Substitutions in a minibinder against phosphatidylinositol mannoside acyltransferase

The target is phosphatidylinositol mannoside acyltransferase from Actinomycetota.

Target sequence: MTSAQVVDGFSEEGYERIAEALRAGNGAILALPHMGSWEWAAYWLVLHHEVPVGCVVEALEPPELFEWYRSFRTSIGIKVVGLGPSAGTEVLAMLRENRAVCLPSDRHVGGAGVEVEFFGEQTTLPAGLATLALRTGAPLLPIAVYDHPGGCHGVVRPAIPAERQGRFRDDVARVTQHLAGEMEVLIARAPEQWHMLQPNWPSDQVIAGGPEPDAVPGADG

Starting binder sequence: SEIKERARRASRAFIKYLDEGIEEYKKELKEAEKSGDTERARYLRSLIVLYKYIRRMARELLRSL

The predicted pose of the binder on its target:
């Protein structure tokens, strides 16, 4: 059976990977590119699967709009952390609460970065997702959400192996390069929906209106 | 369910806030356009687009509940 049995216009493949990740009790790191209506995945996880969700977001302008949006998300069970100096500590707390934490993975704006090959080009991606996975043991799951005329379709890829093998910096680089490859697979399914290629999406104005979220800083090395 | 009830109430309140904000910013936009304040007009157009996008998301969520 395909994912055609959609409640409220959302279908999915691979949800069981999130359920499996959360059974270990260490939370889950959901790494996603800026694609489609990705906010629907968080709502769907909370409302249909009762998965506890956390998100790190940039502050919106004006501040009153940001507080209304934060309050709205909180009321439906999404814990919201603003981008800032305490974001790393707050993400660790969310993982300890066994939450699925959504973090963007497809571009780097300031902070610690890792050089990777991405779509055949050398570029820099955030180090924070790999750092979190290596430090916490939380499974690192690549995910994307795609739009279609009847709703949204979510895809969850297999967890990325994130075990210590040598120097921490080398492990971070290896896991980040693996994640870049997974992002390529996800983006290649519908590259026209990748917000980097279509900057006129209203959600791009929310996310791109300020600095992109930095990767969560690693714990002390 | 209690989660869905909270989501309905929150969605309706948020939509009301967004509706009122959109109407207020539309009035300010007309004034900025009359006075030739092109930077403020551009800013207000961006805000209206953002508010409408978020309102659409909240309305869609409410319909699904």
């Amino acid at each position: 059976m395909t994912s055609a049995q959609v409640v409220d216009g959302f279908s999915e493949e691979g949800y069981e990977r999130i359920a499996e990740a959360l059974r270990a009790g260490n939370g889950a790191i959901l790494a996603l590119p800026h694609m489609g209506s990705w906010e629907w995945a968080a709502y769907w996880l909370v409302l249909h699967h009762e998965v506890p969700v956390g998100c790190v977001v940039e502050a919106l302008e004006p501040p009153e709009l940001f507080e209304w949006y934060r309050s709205f998300r909180t009321s439906i069970g999404i814990k919201v952390v603003g981008l800032g100096p305490s974001a790393g500590t707050e993400v660790l707390a969310m993982l300890r609460e066994n939450r699925a934490v959504c973090l963007p993975s497809d571009r780097h704006v300031g902070g610690a970065g890792v050089e990777v090959e991405f779509f055949g080009e050398q570029t820099t991606l955030p180090a924070g997702l790999a750092t979190l996975a290596l430090r916490t043991g939380a499974p690192l799951l690549p995910i994307a959400v795609y739009d279609h005329p009847g709703g949204c379709h979510g895809v969850v890829r297999p967890a990325i192996p994130a075990e210590r093998q040598g120097r921490f910096r080398d492990d971070v680089a290896r896991v980040t390069q693996h994640l870049a490859g997974e992002m390529e697979v996800l983006i290649a399914r519908a590259p026209e929906q990748w917000h980097m290629l279509q900057p006129n999406w209203p959600s791009d104005q929310v996310i791109a209106g300020g600095p992109e979220p930095d990767a969560v800083p690693g714990a002390d090395g | 369910s209690e989660i869905k009830e909270r989501a309905r109430r929150a969605s309706r309140a948020f939509i009301k806030y967004l509706d009122e904000g959109i109407e207020e910013y539309k009035k300010e936009l007309k004034e900025a356009e009359k006075s030739g304040d092109t930077e403020r007009a551009r800013y207000l157009r961006s805000l209206i687009v953002l508010y409408k996008y978020i309102r659409r998301m909240a309305r869609e969520l409410l319909r699904s509940l």

All structures and effects on binding are computed rather than measured, and reflect how a structure prediction model judges the interface.

1. The first design combines R6P in the binder's first helix with L47K and L50A in its second. It is predicted to bind far worse than the start, which remains the running best. Binder Arg6 originally hydrogen-bonds to the backbone of target Ser75, Leu47 grazes target Glu61 and Pro62, and Leu50 rests on target Leu65 and Val206. The variant cannot be placed reliably. A helix-breaking proline is a plausible cause, though not an isolated one.

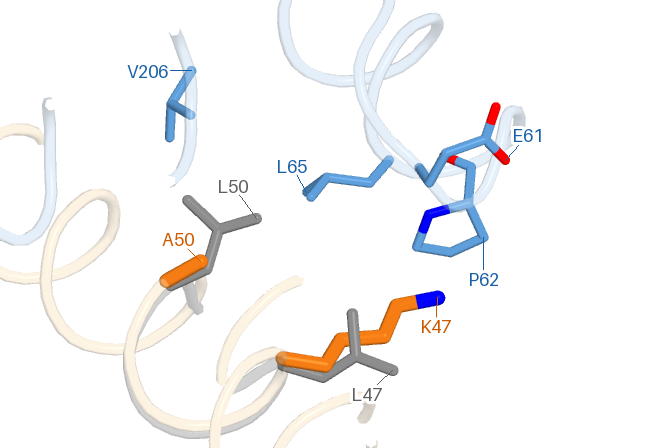
L47K and L50A, overlaid on the starting pose near target Glu61, Pro62, Leu65 and Val206, with old side chains gray, new ones orange and target residues blue. Each close-up shows one of several predicted models, with close polar atoms joined by dashes; only those that persist from model to model count as bonds in the text.

2. I3P and A7S in the first helix, with S64P at the end of the second, give a large predicted loss. In the running best, binder Ala7 lies against target Ile76, while Ile3 and Ser64 brush target Leu47 and Trp40, respectively. No dependable binding mode emerges, perhaps because the prolines disturb the helix ends.

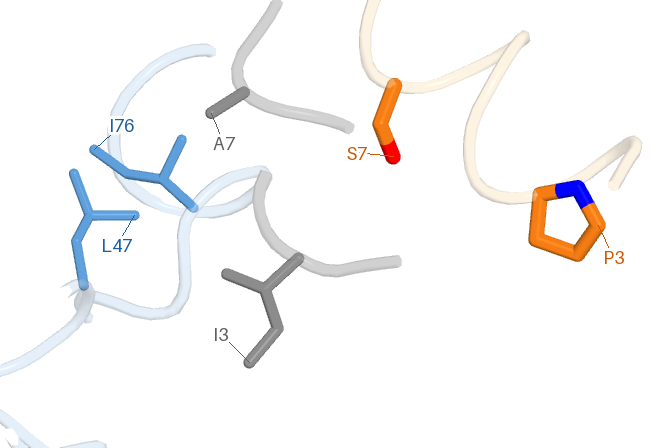
A7S and I3P, overlaid on the starting pose beside target Leu47 and Ile76.

3. A58F, in the second helix, is predicted to stabilize the complex and is carried forward. The alanine has no steady partner, whereas phenylalanine reaches target Tyr69 and Phe72. The binder shifts, so that its Phe14 trades target Phe72 for Leu65 and its Ala7 leaves target Ile76. The new ring probably fills an aromatic recess that a methyl group leaves empty.

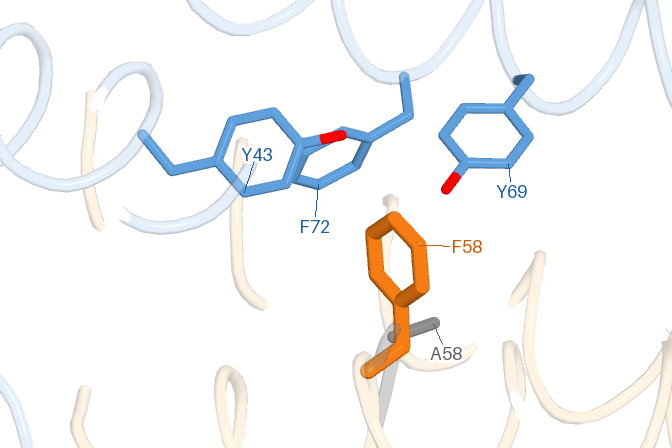
A58F among target Tyr43, Tyr69 and Phe72.

4. L50K, Y53R and E60L, all in the second helix, bring a predicted gain and form the new running best. Binder position 50 exchanges contact with target Leu65 for a hydrogen bond to the Glu61 backbone, and position 53 releases target Trp201. Where binder Glu60 only skims target Trp40, leucine settles on target Phe10 and Gly151. The binder moves again, adding contacts with target Leu47, His148 and Ser37. Nonpolar burial at position 60 may help, but the three effects cannot be separated.

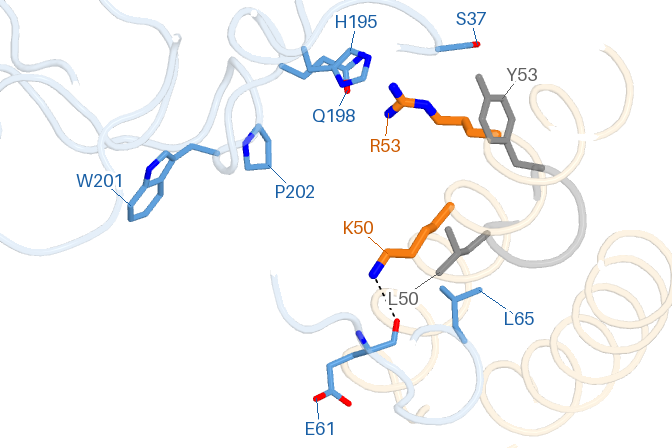
L50K and Y53R, with target residues including Glu61, Leu65 and Trp201.

5. For S11I, in the first helix, the predicted effect is negative, and serine stays. Isoleucine presses against target Phe72, which serine scarcely reaches, but binder Met57 loses target Tyr43. The branched side chain may gain its contact at the expense of packing nearby.

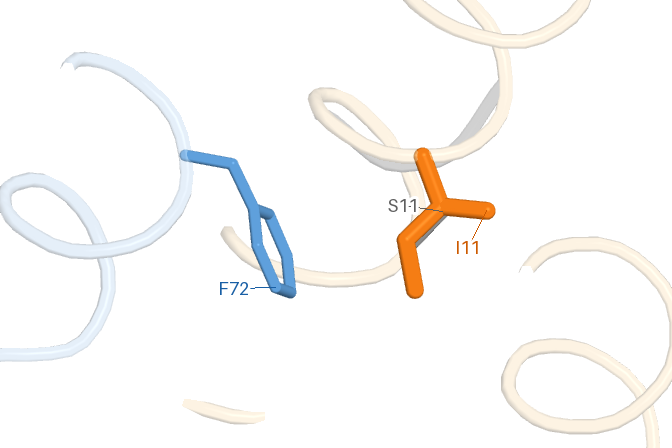
S11I beside target Phe72.

6. I3L, near the binder's amino terminus, leaves predicted binding about the same and is not adopted. Leucine keeps the contact with target Ile76 and adds target Leu47. Either aliphatic shape appears to suit this hydrophobic patch.

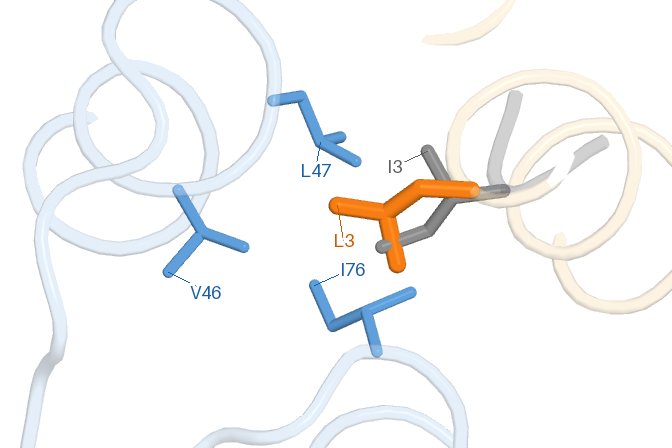
I3L near target Val46, Leu47 and Ile76.

7. Y17N, in the first helix, is predicted to be roughly neutral, so tyrosine remains. Its ring spans target Glu64, Leu65 and Trp68, while asparagine meets only Trp68. Binder Leu18 and Tyr51 also take up Trp68, and Phe14 regains target Phe72, although binder Ala13, Arg56 and Met57 lose contacts. This redistribution may offset the missing ring.

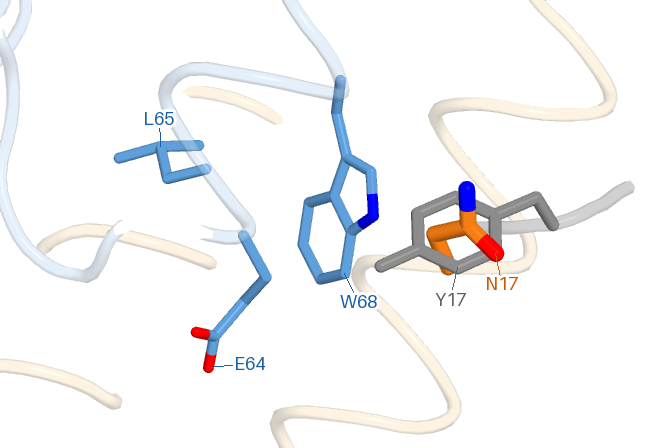
Y17N facing target Glu64, Leu65 and Trp68.

8. F14K, midway along the first helix, is predicted to destabilize the complex severely and is discarded. The phenylalanine nestles among target Leu65, Trp68 and Tyr69; with lysine, the binder's placement becomes uncertain. A flexible, charged side chain is probably costly to bury among these nonpolar groups.

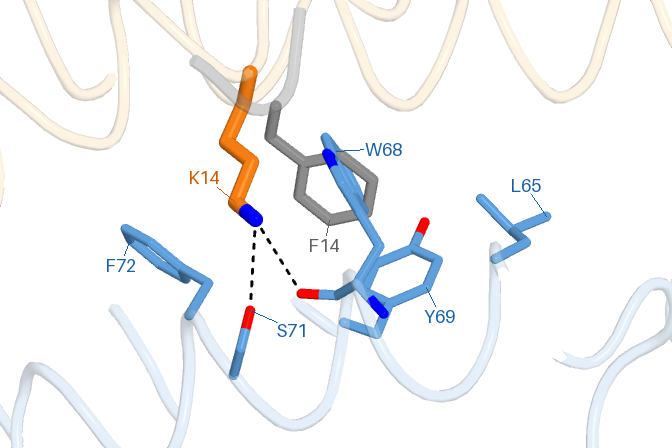
F14K with target Leu65, Trp68, Tyr69, Ser71 and Phe72.

9. With S64L, near the binder's carboxyl terminus, the design is predicted to bind much worse and is set aside. In the running best, the serine touches target Phe10 and hydrogen-bonds to target His48 through both backbone and side chain. Leucine instead meets target Asp8 and Trp40, and binder Leu61 loses target Tyr43. The site seems to need a small polar group more than extra hydrophobic surface.

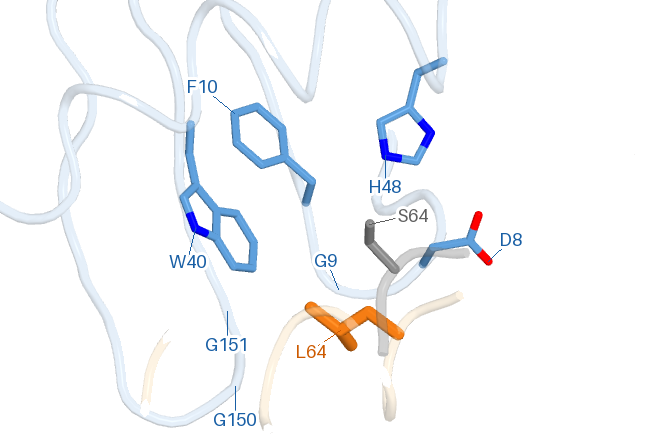
S64L, with target residues including Asp8, Phe10, Trp40 and His48.

10. S11M and Y25F in the first helix, together with M57S in the second, produce a large predicted loss, and none is kept. Binder Ser11 and Tyr25 make only glancing contact with target Phe72 and Pro62, respectively, but Met57 stretches across target Ser37, Glu39, Tyr43 and Tyr69. The variant has no trustworthy pose. Shortening residue 57 may leave a cavity, and bulk at position 11 may contribute, as in design 5.

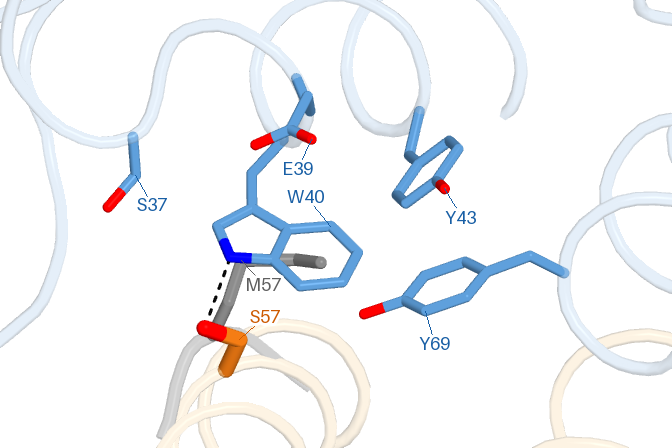
M57S amid target Ser37, Glu39, Trp40, Tyr43 and Tyr69.

11. Combining I3L, R53Y and M57Q makes little predicted difference, and the running best stands. Binder Leu3 again adds target Leu47. Tyr53, replacing an arginine with no steady partner, lies on target Trp201 and hydrogen-bonds to the backbone of target Gly36 and Ser37. Of the methionine's partners, binder Gln57 retains only Ser37, so gains and losses may cancel.

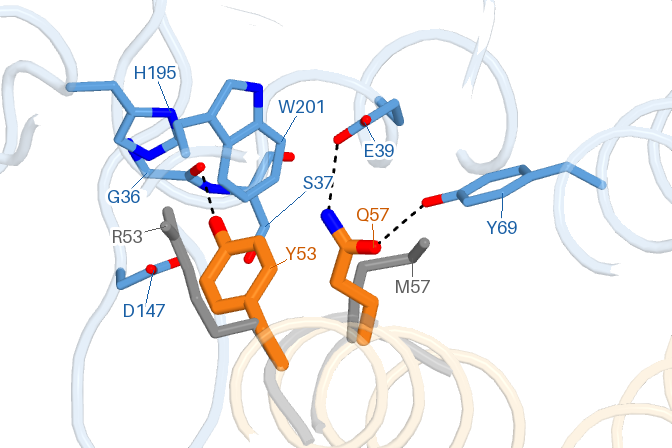
M57Q and R53Y, with target residues including Gly36, Ser37 and Trp201.

12. K30E in the first helix, with K50L and I54A in the second, has a positive predicted effect, and all three enter the running best. The restored binder Leu50 gives up the hydrogen bond to target Glu61 and returns to target Leu65. Binder Ile54 contacts target Leu65 and Tyr69, whereas alanine just grazes Tyr69, and binder Phe14 gains target Phe72. Trimming residue 54 may let its neighbors seat better, though this is not tested alone. Binder position 30 has no steady contact either way, so contacts cannot explain any part it plays.

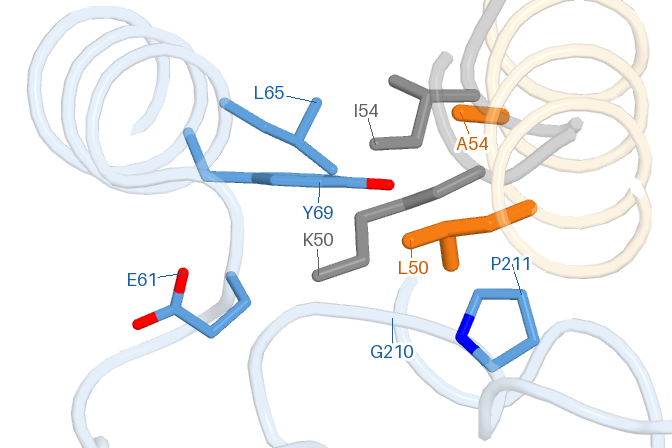
K50L and I54A, with target residues including Glu61, Leu65 and Tyr69.

13. F14W, Y51M and M57Y are predicted to destabilize the complex greatly and are dropped. In the running best, binder Phe14 sits among target Leu65, Trp68, Tyr69 and Phe72, Tyr51 covers target Pro62 and Leu65, and Met57 meets target Ser37, Glu39, Trp40 and Tyr43. No reliable arrangement is found for the variant. Bulkier side chains at positions 14 and 57 may overfill their sites.

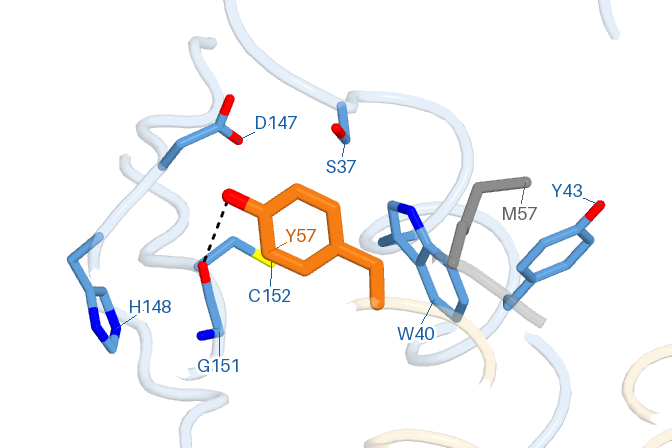
M57Y, with target residues including Ser37, Trp40 and Tyr43.

14. A large predicted loss follows I3R, R53Y and R56E, leaving the running best unchanged. Binder Arg3 keeps target Ile76, bonds to its backbone and adds target Val46 and Leu47. Binder Tyr53 touches target Trp201, as Arg53 now does, and bonds to target Ser37. Binder Glu56, however, forfeits the arginine's salt bridge to target Asp147 and hydrogen bond to the His148 backbone. Reversing the charge near an aspartate is the likeliest cause, although no design isolates it.

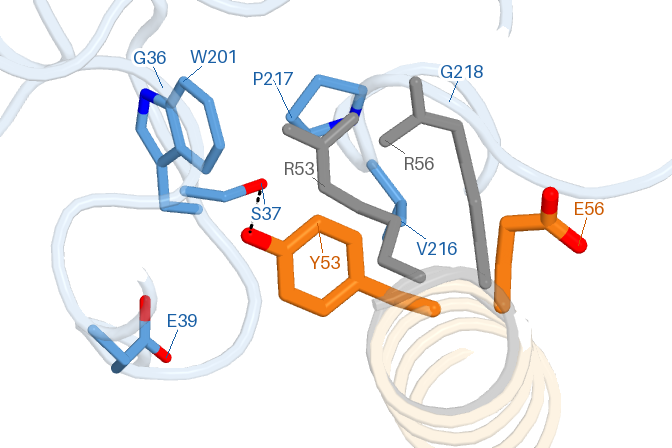
R53Y and R56E, with target residues including Ser37, Glu39 and Trp201.

15. With F14Y alone, the design is predicted to bind far worse, and phenylalanine is retained. Only a hydroxyl is added to the ring lying among target Leu65, Trp68, Tyr69 and Phe72, yet the binder can no longer be positioned with confidence. Taken with the lysine and tryptophan designs, this suggests a snug pocket that accepts neither polarity nor extra size.

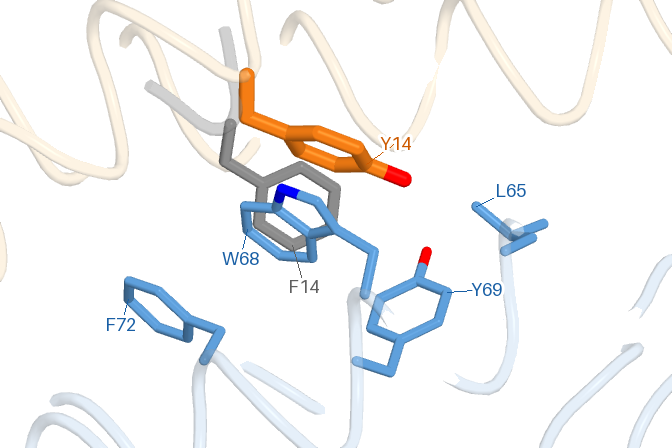
F14Y among target Leu65, Trp68, Tyr69 and Phe72.

The best overall is design 12, which differs from the start by K30E, Y53R, I54A, A58F and E60L. It is predicted to bind far better than the starting binder, and its interface is modelled with confidence.

Final binder sequence: SEIKERARRASRAFIKYLDEGIEEYKKELEEAEKSGDTERARYLRSLIVLYKRARRMFRLLLRSL

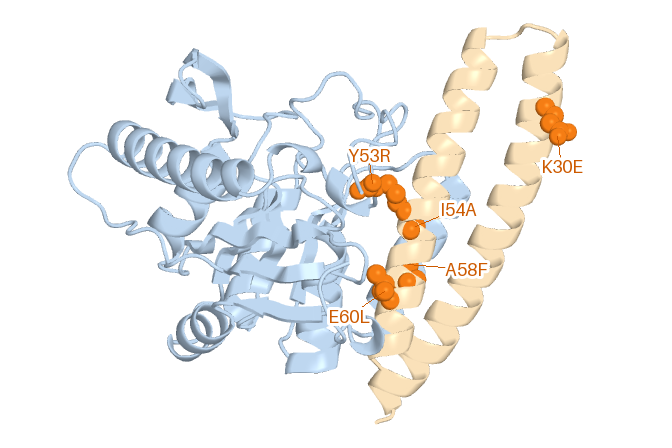
The final complex, with the target pale blue, the binder pale orange and side chains that differ from the start as orange spheres.

The predictions favor a binder whose two helices fit closely against the target's aromatic surface. Phenylalanines at binder positions 14 and 58 engage target Tyr69 and Phe72, supported by nonpolar Leu50, Met57, Leu60 and Leu61, while a small alanine suffices at 54. The favored polar partners are binder Ser64 for target His48 and, less certainly, binder Arg56 for target Asp147. Binder positions 3 and 17 are more forgiving. The predictions argue against polarity or added size at 14, bulky hydrophobic residues at 11 and 64 and, on the evidence of combined substitutions only, an acid at 56, serine or tyrosine at 57, and proline within the helices.